Designing a Minibinder Against NusB

The site on the transcription antitermination protein NusB from Alphaproteobacteria poses a mixed chemical problem. Nonpolar side chains lie among amides, acids and an arginine, so a binder must cover the oily surface while leaving the polar groups suitable partners. The starting design is a helical minibinder of 68 residues that meets this site mainly through its first two helices. All structures here are computed models, and every effect on binding is a prediction drawn from them.

Target sequence: MSGANPKFRRAARIAIVQALYQMDVANAPFKTVVREFRNHRFGYNDESDVVQVDENFFEEVIEGVVGSQNAIDTKISTLLPEKWPLRRLDLTLRSLLRASAFEIMRRPDVPALVIINEYVSIAADFFDGKEPGMVNSILDKIAKEVRASEFGLVGAAPIADTSNESGSS

Starting binder sequence: NEHLRHARTYLKLALKHSPPGKRGSIRKEVLDAYRQLAKRLGFSEEESEELIRENEELFEEVVREVER

This is the structural model for those sequences.
């Protein structure tokens, strides 16, 4: 788990969004798109413009989105406004939501708040409107449903305040 | 023009987060993807060439925008 360099993981997430977009537009198999990114977008065999990416994480998330896309899309759709169905979203936004929702639902090794912060930050880089706030709202709701324990919502666990300070004096 | 709007968003993401040396690959990948889309949608050769030309113009516009 400490083998994840945050810089290489952020670059991988940005690439994942791009790869999912390409798969949607071209209707291409994920293995074809992953191979194209490894050969032509990352630093493999590129002498002057190396892009350092956690390539195993990149492929694992894309494969995971493909393998669970129905479940992922269903979860996102329940949280979208009725007038904005998943199929009508900007294609890059839809790809970002699929990747981020997959990480929250299926990658328990990464804290949900880290995932949310990363993808909201990525969305803010290229959307000027309501999209980063929408991403934050949707992912927060998914995380609270799927990872309730990280938010102190399961089993009546005490919030970080302990009562031991008043017990012995 | 929904196709071009979607392409603009993608190009902003891709070009902003890639070194200039990867711009050729990004351009080729986007154009190839849109050729596949046009084929799937049943575009004529003229319609496909126009979509590609518009994408190339958009690519250059976004490059200038990212460089500002």

Mutations always refer to the binder, and each variant is made from and compared with the current lead, initially the starting design.

(1) K22R, in helix 2, greatly decreases predicted affinity. The original lysine rests against target Arg41. Arginine keeps that contact, reaches target Val51 and hydrogen bonds to the backbone of target Asp49, while binder Lys12 loses a backbone bond to target Phe126. A bulkier cation may be awkward beside Arg41, but the contacts do not account for so large a drop.

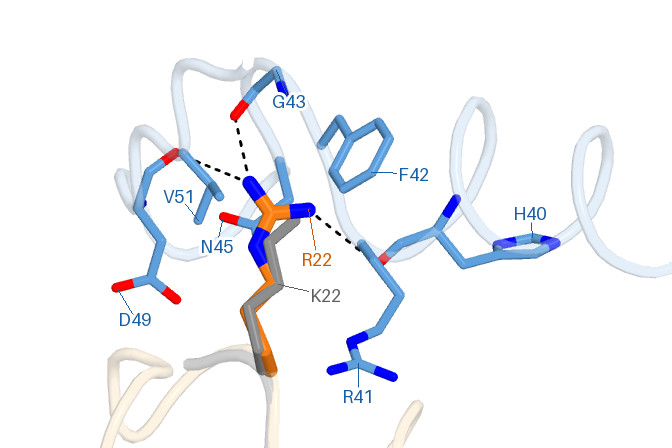
K22R near target Arg41, Asp49 and Val51, with the old side chain gray, the new one orange and target residues blue. In every panel, a dashed line is a polar contact in that particular model; the text follows the consensus of the predictions, so the two can differ.

(2) With L13F, in helix 1, predicted binding is stronger. Leucine touches target Ile14, Val17, Gln18 and Phe126; phenylalanine retains these and extends to Thr92 and Ile122. The ring probably fills this largely nonpolar pocket more completely, outweighing the hydrogen bonds lost by binder Lys12 and His17. This variant becomes the current lead.

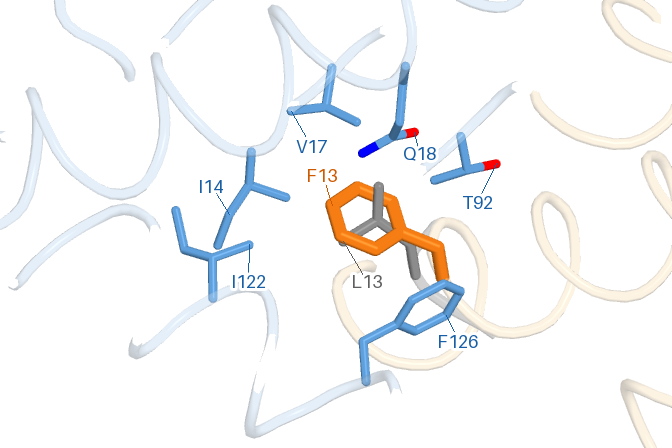
L13F among target Ile14, Val17, Gln18, Thr92, Ile122 and Phe126.

(3) A7V in helix 1, with Q36S and L37Q in helix 2, is predicted to diminish binding. Binder position 7 only grazes target Tyr21 in either form. Ser36 replaces side-chain contact with target Ala26 by a hydrogen bond to its backbone, and Gln37 sets a polar amide against target Val25, where leucine lay. Poorer nonpolar cover is a plausible cause, though no mutation is isolated.

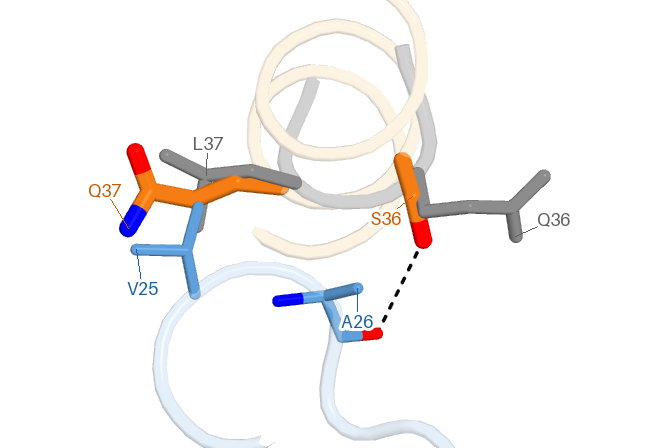
Q36S and L37Q beside target Val25 and Ala26.

(4) F13L, K22V and S25D together make the modelled interaction much weaker. Leu13 gives up target Thr92 and Ile122, and Val22 leaves target Arg41 for Tyr44. In helix 2, Asp25 lacks the serine's hydrogen bond to the backbone of target His40. Undoing the gain of variant 2 probably contributes, but the other mutations may share the cost.

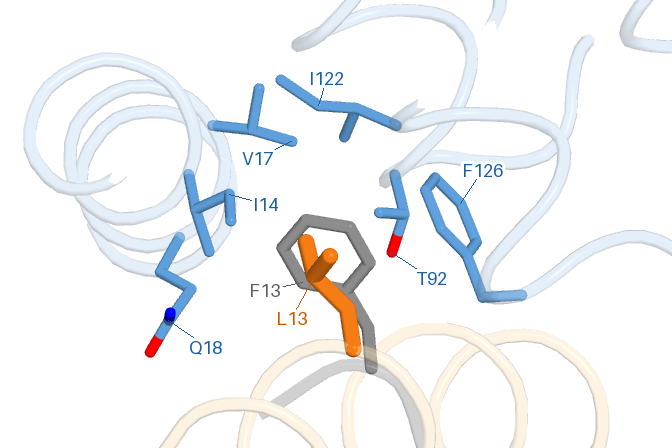
F13L with target Ile14, Val17, Gln18, Thr92, Ile122 and Phe126.

(5) For H6Y in helix 1, combined with K22R and E29Q in helix 2, predicted affinity decreases. Tyr6 stays against target Asp90 and Leu91 but loses the histidine's hydrogen bond to the Leu91 backbone. Gln29 turns a salt bridge with target Arg41 into a neutral hydrogen bond. Arg22 bonds to the backbone of target His40, Phe42, Gly43 and Asp49, yet these additions bring no net benefit.

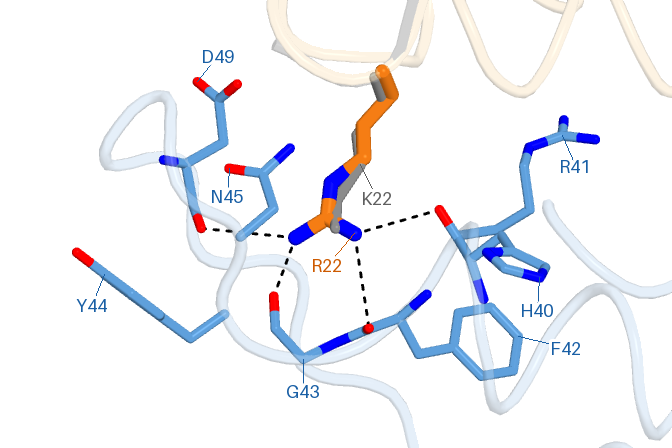
K22R near target His40, Arg41, Phe42, Gly43 and Asp49.

(6) Predicted binding is far weaker with R5K, K22Q and I26L. Position 5, in helix 1, remains at the margin of target Asp90. Gln22 adds hydrogen bonds to target Arg41, but Leu26, in helix 2, largely withdraws from that arginine, and binder Ser25 loses its bond to target His40. Isoleucine's branching may fit Arg41 better, although the combination leaves this uncertain.

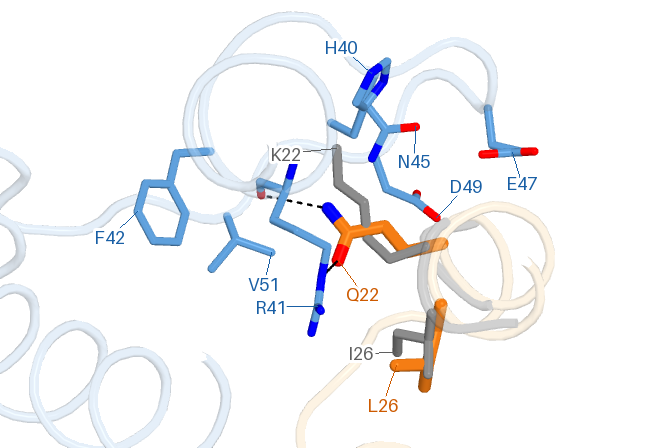
K22Q and I26L near target His40, Arg41 and Phe42.

(7) K22A, E49R and N55L leave predicted affinity essentially unchanged. Ala22 keeps only a faint contact with target Arg41, and binder positions 49 and 55, in helix 3, make no lasting contact before or after. Unless the effects cancel, the lysine contributes little. The current lead is retained.

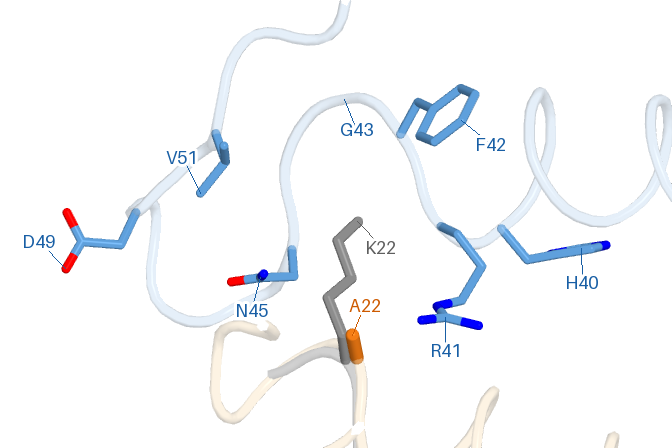
K22A near target Arg41 and Asn45.

(8) H17Y, at the end of helix 1, is predicted to diminish binding sharply. Tyrosine keeps the histidine's contact with target Ile14, reaches Tyr44 and hydrogen bonds to Asp125. Farther along the same helix, binder His6 loses its bonds to target Tyr21 and Leu91, and binder Ala14 leaves target Gln18. The larger ring may be accommodated here at the cost of the helix's seating.

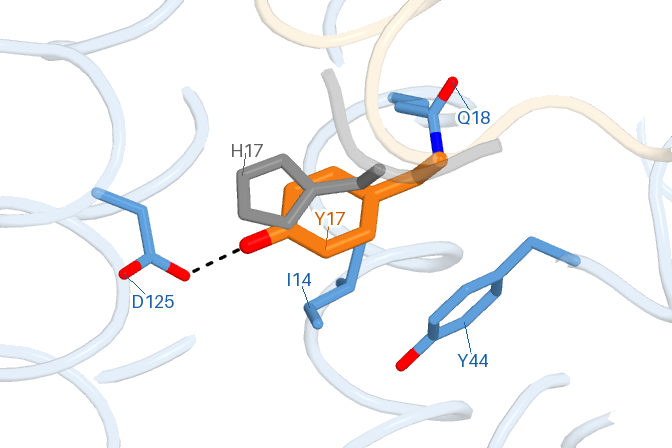
H17Y with target Ile14, Gln18, Tyr44 and Asp125.

(9) Under R5K alone, the modelled interaction holds steady, and the mutation is not kept. Both side chains are positive, and both merely brush target Asp90. This suggests that the loss in variant 6 comes from its other mutations.

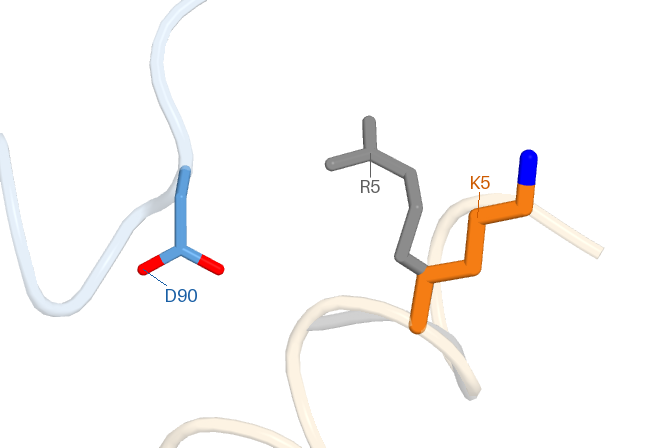
R5K beside target Asp90.

(10) K22L has no appreciable effect on predicted affinity and is not adopted. Leucine lies against target Arg41, as lysine does, and also touches Tyr44, while binder Ser25 loses its bond to target His40. A positive charge appears unnecessary at binder position 22.

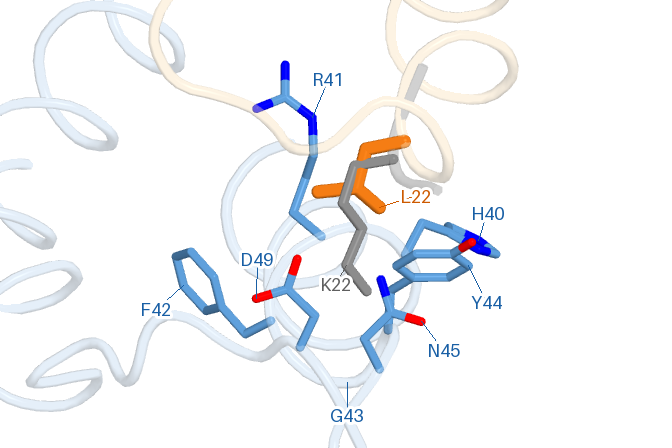
K22L near target His40, Arg41 and Tyr44.

(11) With K12Q in helix 1 and G21A and E29L in helix 2, predicted affinity decreases steeply. The model cannot place this binder reliably, so its new contacts are unknown. In the current lead, Lys12 lies on target Phe126, Gly21 has no persistent partner, and Glu29 pairs with target Arg41. Leucine cannot form that salt bridge, which is one possible cause among several.

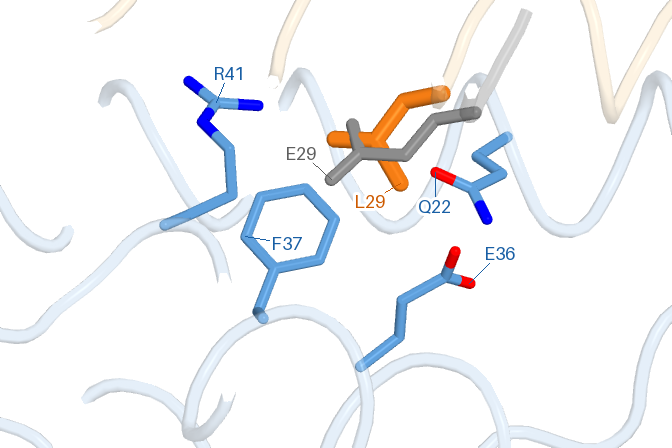
E29L with target Gln22, Glu36, Phe37 and Arg41.

(12) H17Y, S18N and N55V together are predicted to boost binding. Tyr17 keeps target Ile14, adds Phe126 and hydrogen bonds to Asp125, which binder Lys16 now also lies against. In the following loop, Asn18 bonds to target Gln18, whereas serine bonded to Arg41. Val55 makes no lasting contact. Since H17Y alone is strongly unfavorable in variant 8, its effect seems to depend on the accompanying mutations, perhaps because Asn18 helps position the ring. All three are carried into the new current lead.

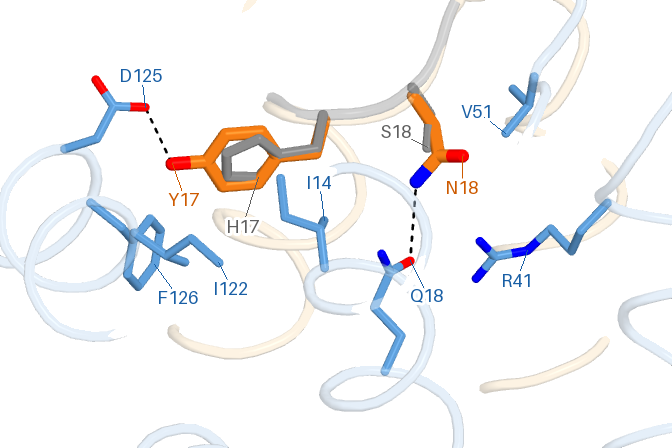
H17Y and S18N with target Ile14, Gln18, Arg41, Asp125 and Phe126.

(13) The modelled interaction gets weaker with Y17R. Arginine still touches target Ile14 and Phe126 and converts the hydrogen bond with Asp125 into a salt bridge, but it brings its positive charge close to target Arg10. Binder Thr9 and Lys12 also lose contact with Phe126. Repulsion and altered packing may outweigh the new ion pair.

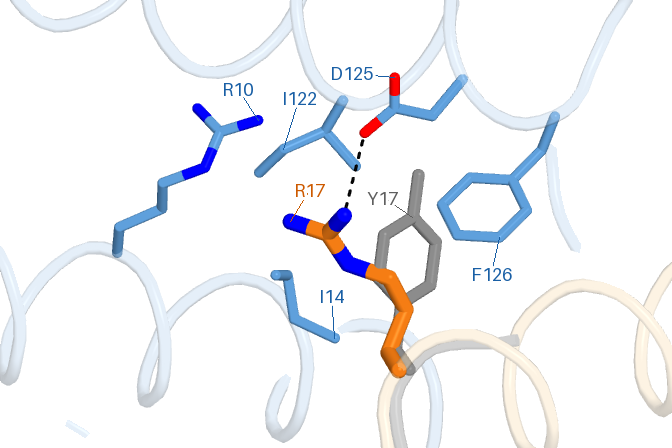
Y17R among target Arg10, Ile14, Asp125 and Phe126.

(14) Predicted binding is about the same with Y10F, S25N and E29D, so the current lead stands. In helix 1, Phe10 preserves the ring's contacts with target Gln18, Tyr21 and Gln22 but lacks the hydrogen bond to Gln22. Asn25 retains the bond to the target His40 backbone, and Asp29 retains the salt bridge with target Arg41. These conservative replacements appear to preserve the chemistry that matters.

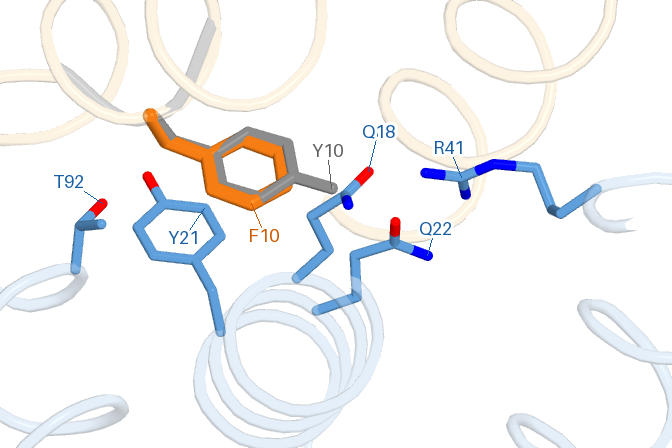
Y10F beside target Gln18, Tyr21 and Gln22.

(15) I26F makes predicted binding much weaker. Both residues contact target Arg41, but with phenylalanine present, binder Tyr10 loses target Gln22 and binder Asn18 loses its bond to target Gln18. The ring may be too bulky, disturbing neighboring contacts. Together with variant 6, this suggests that position 26 is sensitive to shape.

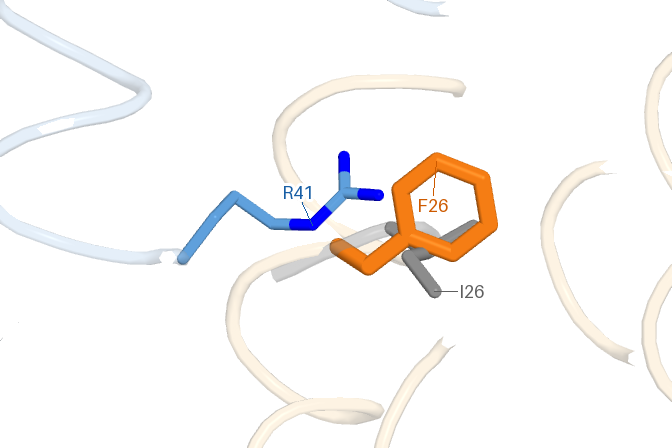
I26F beside target Arg41.

(16) Y10Q produces a large decrease in predicted affinity. Glutamine still touches target Gln18 and Tyr21 and hydrogen bonds to Thr92, but it loses Gln22, and binder Tyr17 separates from target Phe126. Because phenylalanine is tolerated in variant 14, the aromatic ring probably matters more than the hydroxyl.

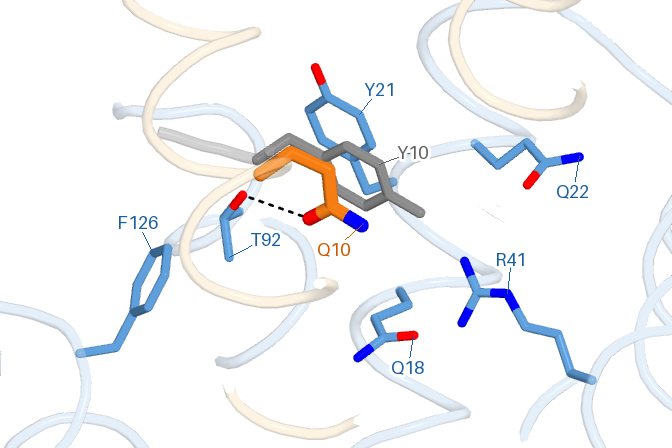
Y10Q with target Gln18, Tyr21, Gln22 and Thr92.

(17) Y17M is predicted to diminish binding. Methionine keeps target Ile14 but neither the Phe126 contact nor the hydrogen bond to Asp125, and binder Lys16 loses its salt bridge to that aspartate. In this background, a flexible nonpolar chain seems a poor substitute for a ring bearing a hydrogen-bond donor.

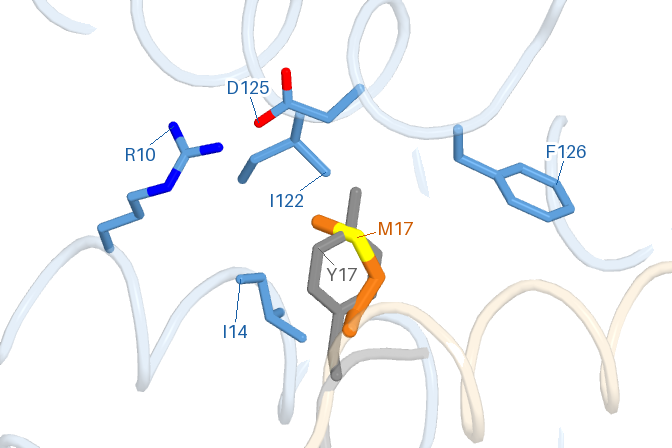
Y17M with target Ile14, Asp125 and Phe126.

(18) When F13L, Y17H and K22V are combined, predicted affinity decreases. Leu13 again falls short of target Thr92 and Ile122. His17 bonds to target Asp125 but misses Phe126, and Val22 touches target Arg41 while losing its backbone bond and the contact with Val51. Reduced coverage of the nonpolar pocket is a likely contributor, though the effects cannot be separated.

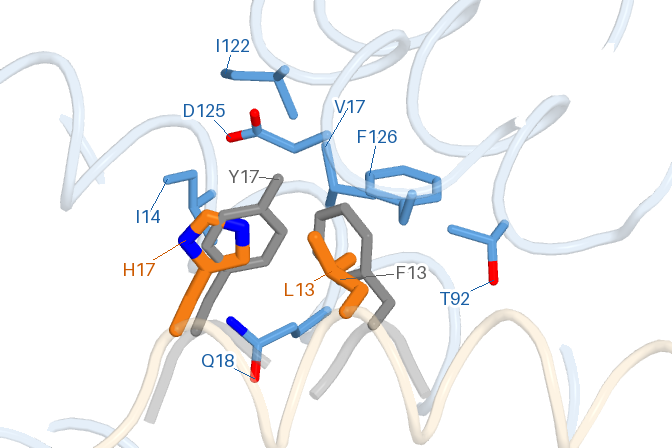
F13L and Y17H with target Ile14, Thr92, Ile122, Asp125 and Phe126.

(19) K12E and A14V in helix 1, with V30H in helix 2, make the modelled interaction far weaker. No dependable arrangement of the complex emerges. In the current lead, Lys12 contacts target Phe126, while Ala14 and Val30 only skim target Gln18 and Gln22, respectively. An acid near target Asp125 or crowding by the larger side chains could be responsible, but both explanations are speculative.

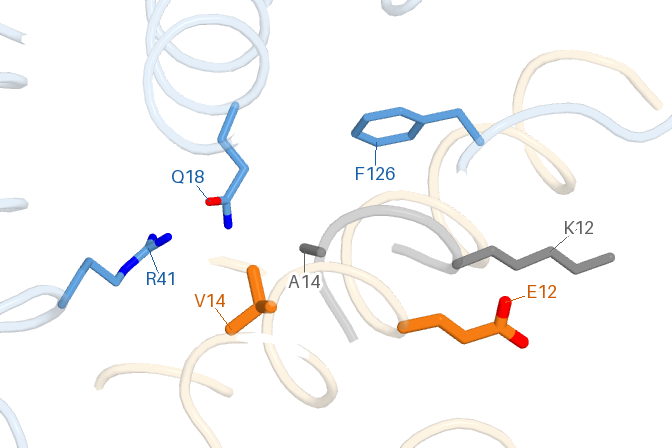
A14V and K12E with target Gln18, Arg41 and Phe126.

The best design overall is variant 12, which carries L13F, H17Y, S18N and N55V. Its predicted binding is far stronger than that of the starting design, and its interface is modelled with confidence.

Final binder sequence: NEHLRHARTYLKFALKYNPPGKRGSIRKEVLDAYRQLAKRLGFSEEESEELIREVEELFEEVVREVER

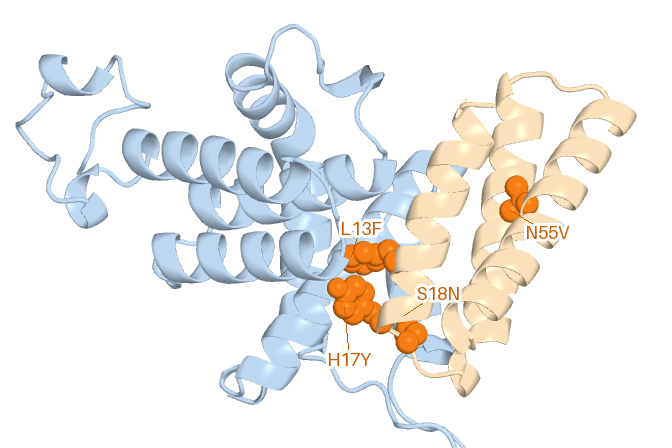
The final complex, with the target pale blue, the binder pale orange and side chains that differ from the start as orange spheres.

The predictions favor a binder that presents aromatic side chains from helix 1. Phenylalanine at position 13 suits the target pocket lined by Ile14, Val17, Thr92, Ile122 and Phe126. Position 10 needs a ring against target Gln18, Tyr21 and Gln22, and its hydroxyl appears optional. Tyrosine at position 17 links target Phe126 and Asp125, but is favored only in the company of binder Asn18 and Val55.

Around this core, the models support keeping binder His6 beside target Asp90 and Leu91, Lys12 on target Phe126 and Lys16 paired with target Asp125. From helix 2, they favor isoleucine at position 26 and an acid at 29 against target Arg41, a small neutral hydrogen-bonding residue at 25 for the target His40 backbone, and leucine at 37 over target Val25. Much of this peripheral evidence comes from combined mutations and is less certain.

Binder position 22 tolerates leucine and apparently alanine, but arginine there is disfavored. The predictions also argue against phenylalanine at 26, glutamine at 10, and arginine or methionine at 17. Added hydrogen bonds or salt bridges do not reliably raise predicted affinity at this site, particularly when existing packing is lost along the way.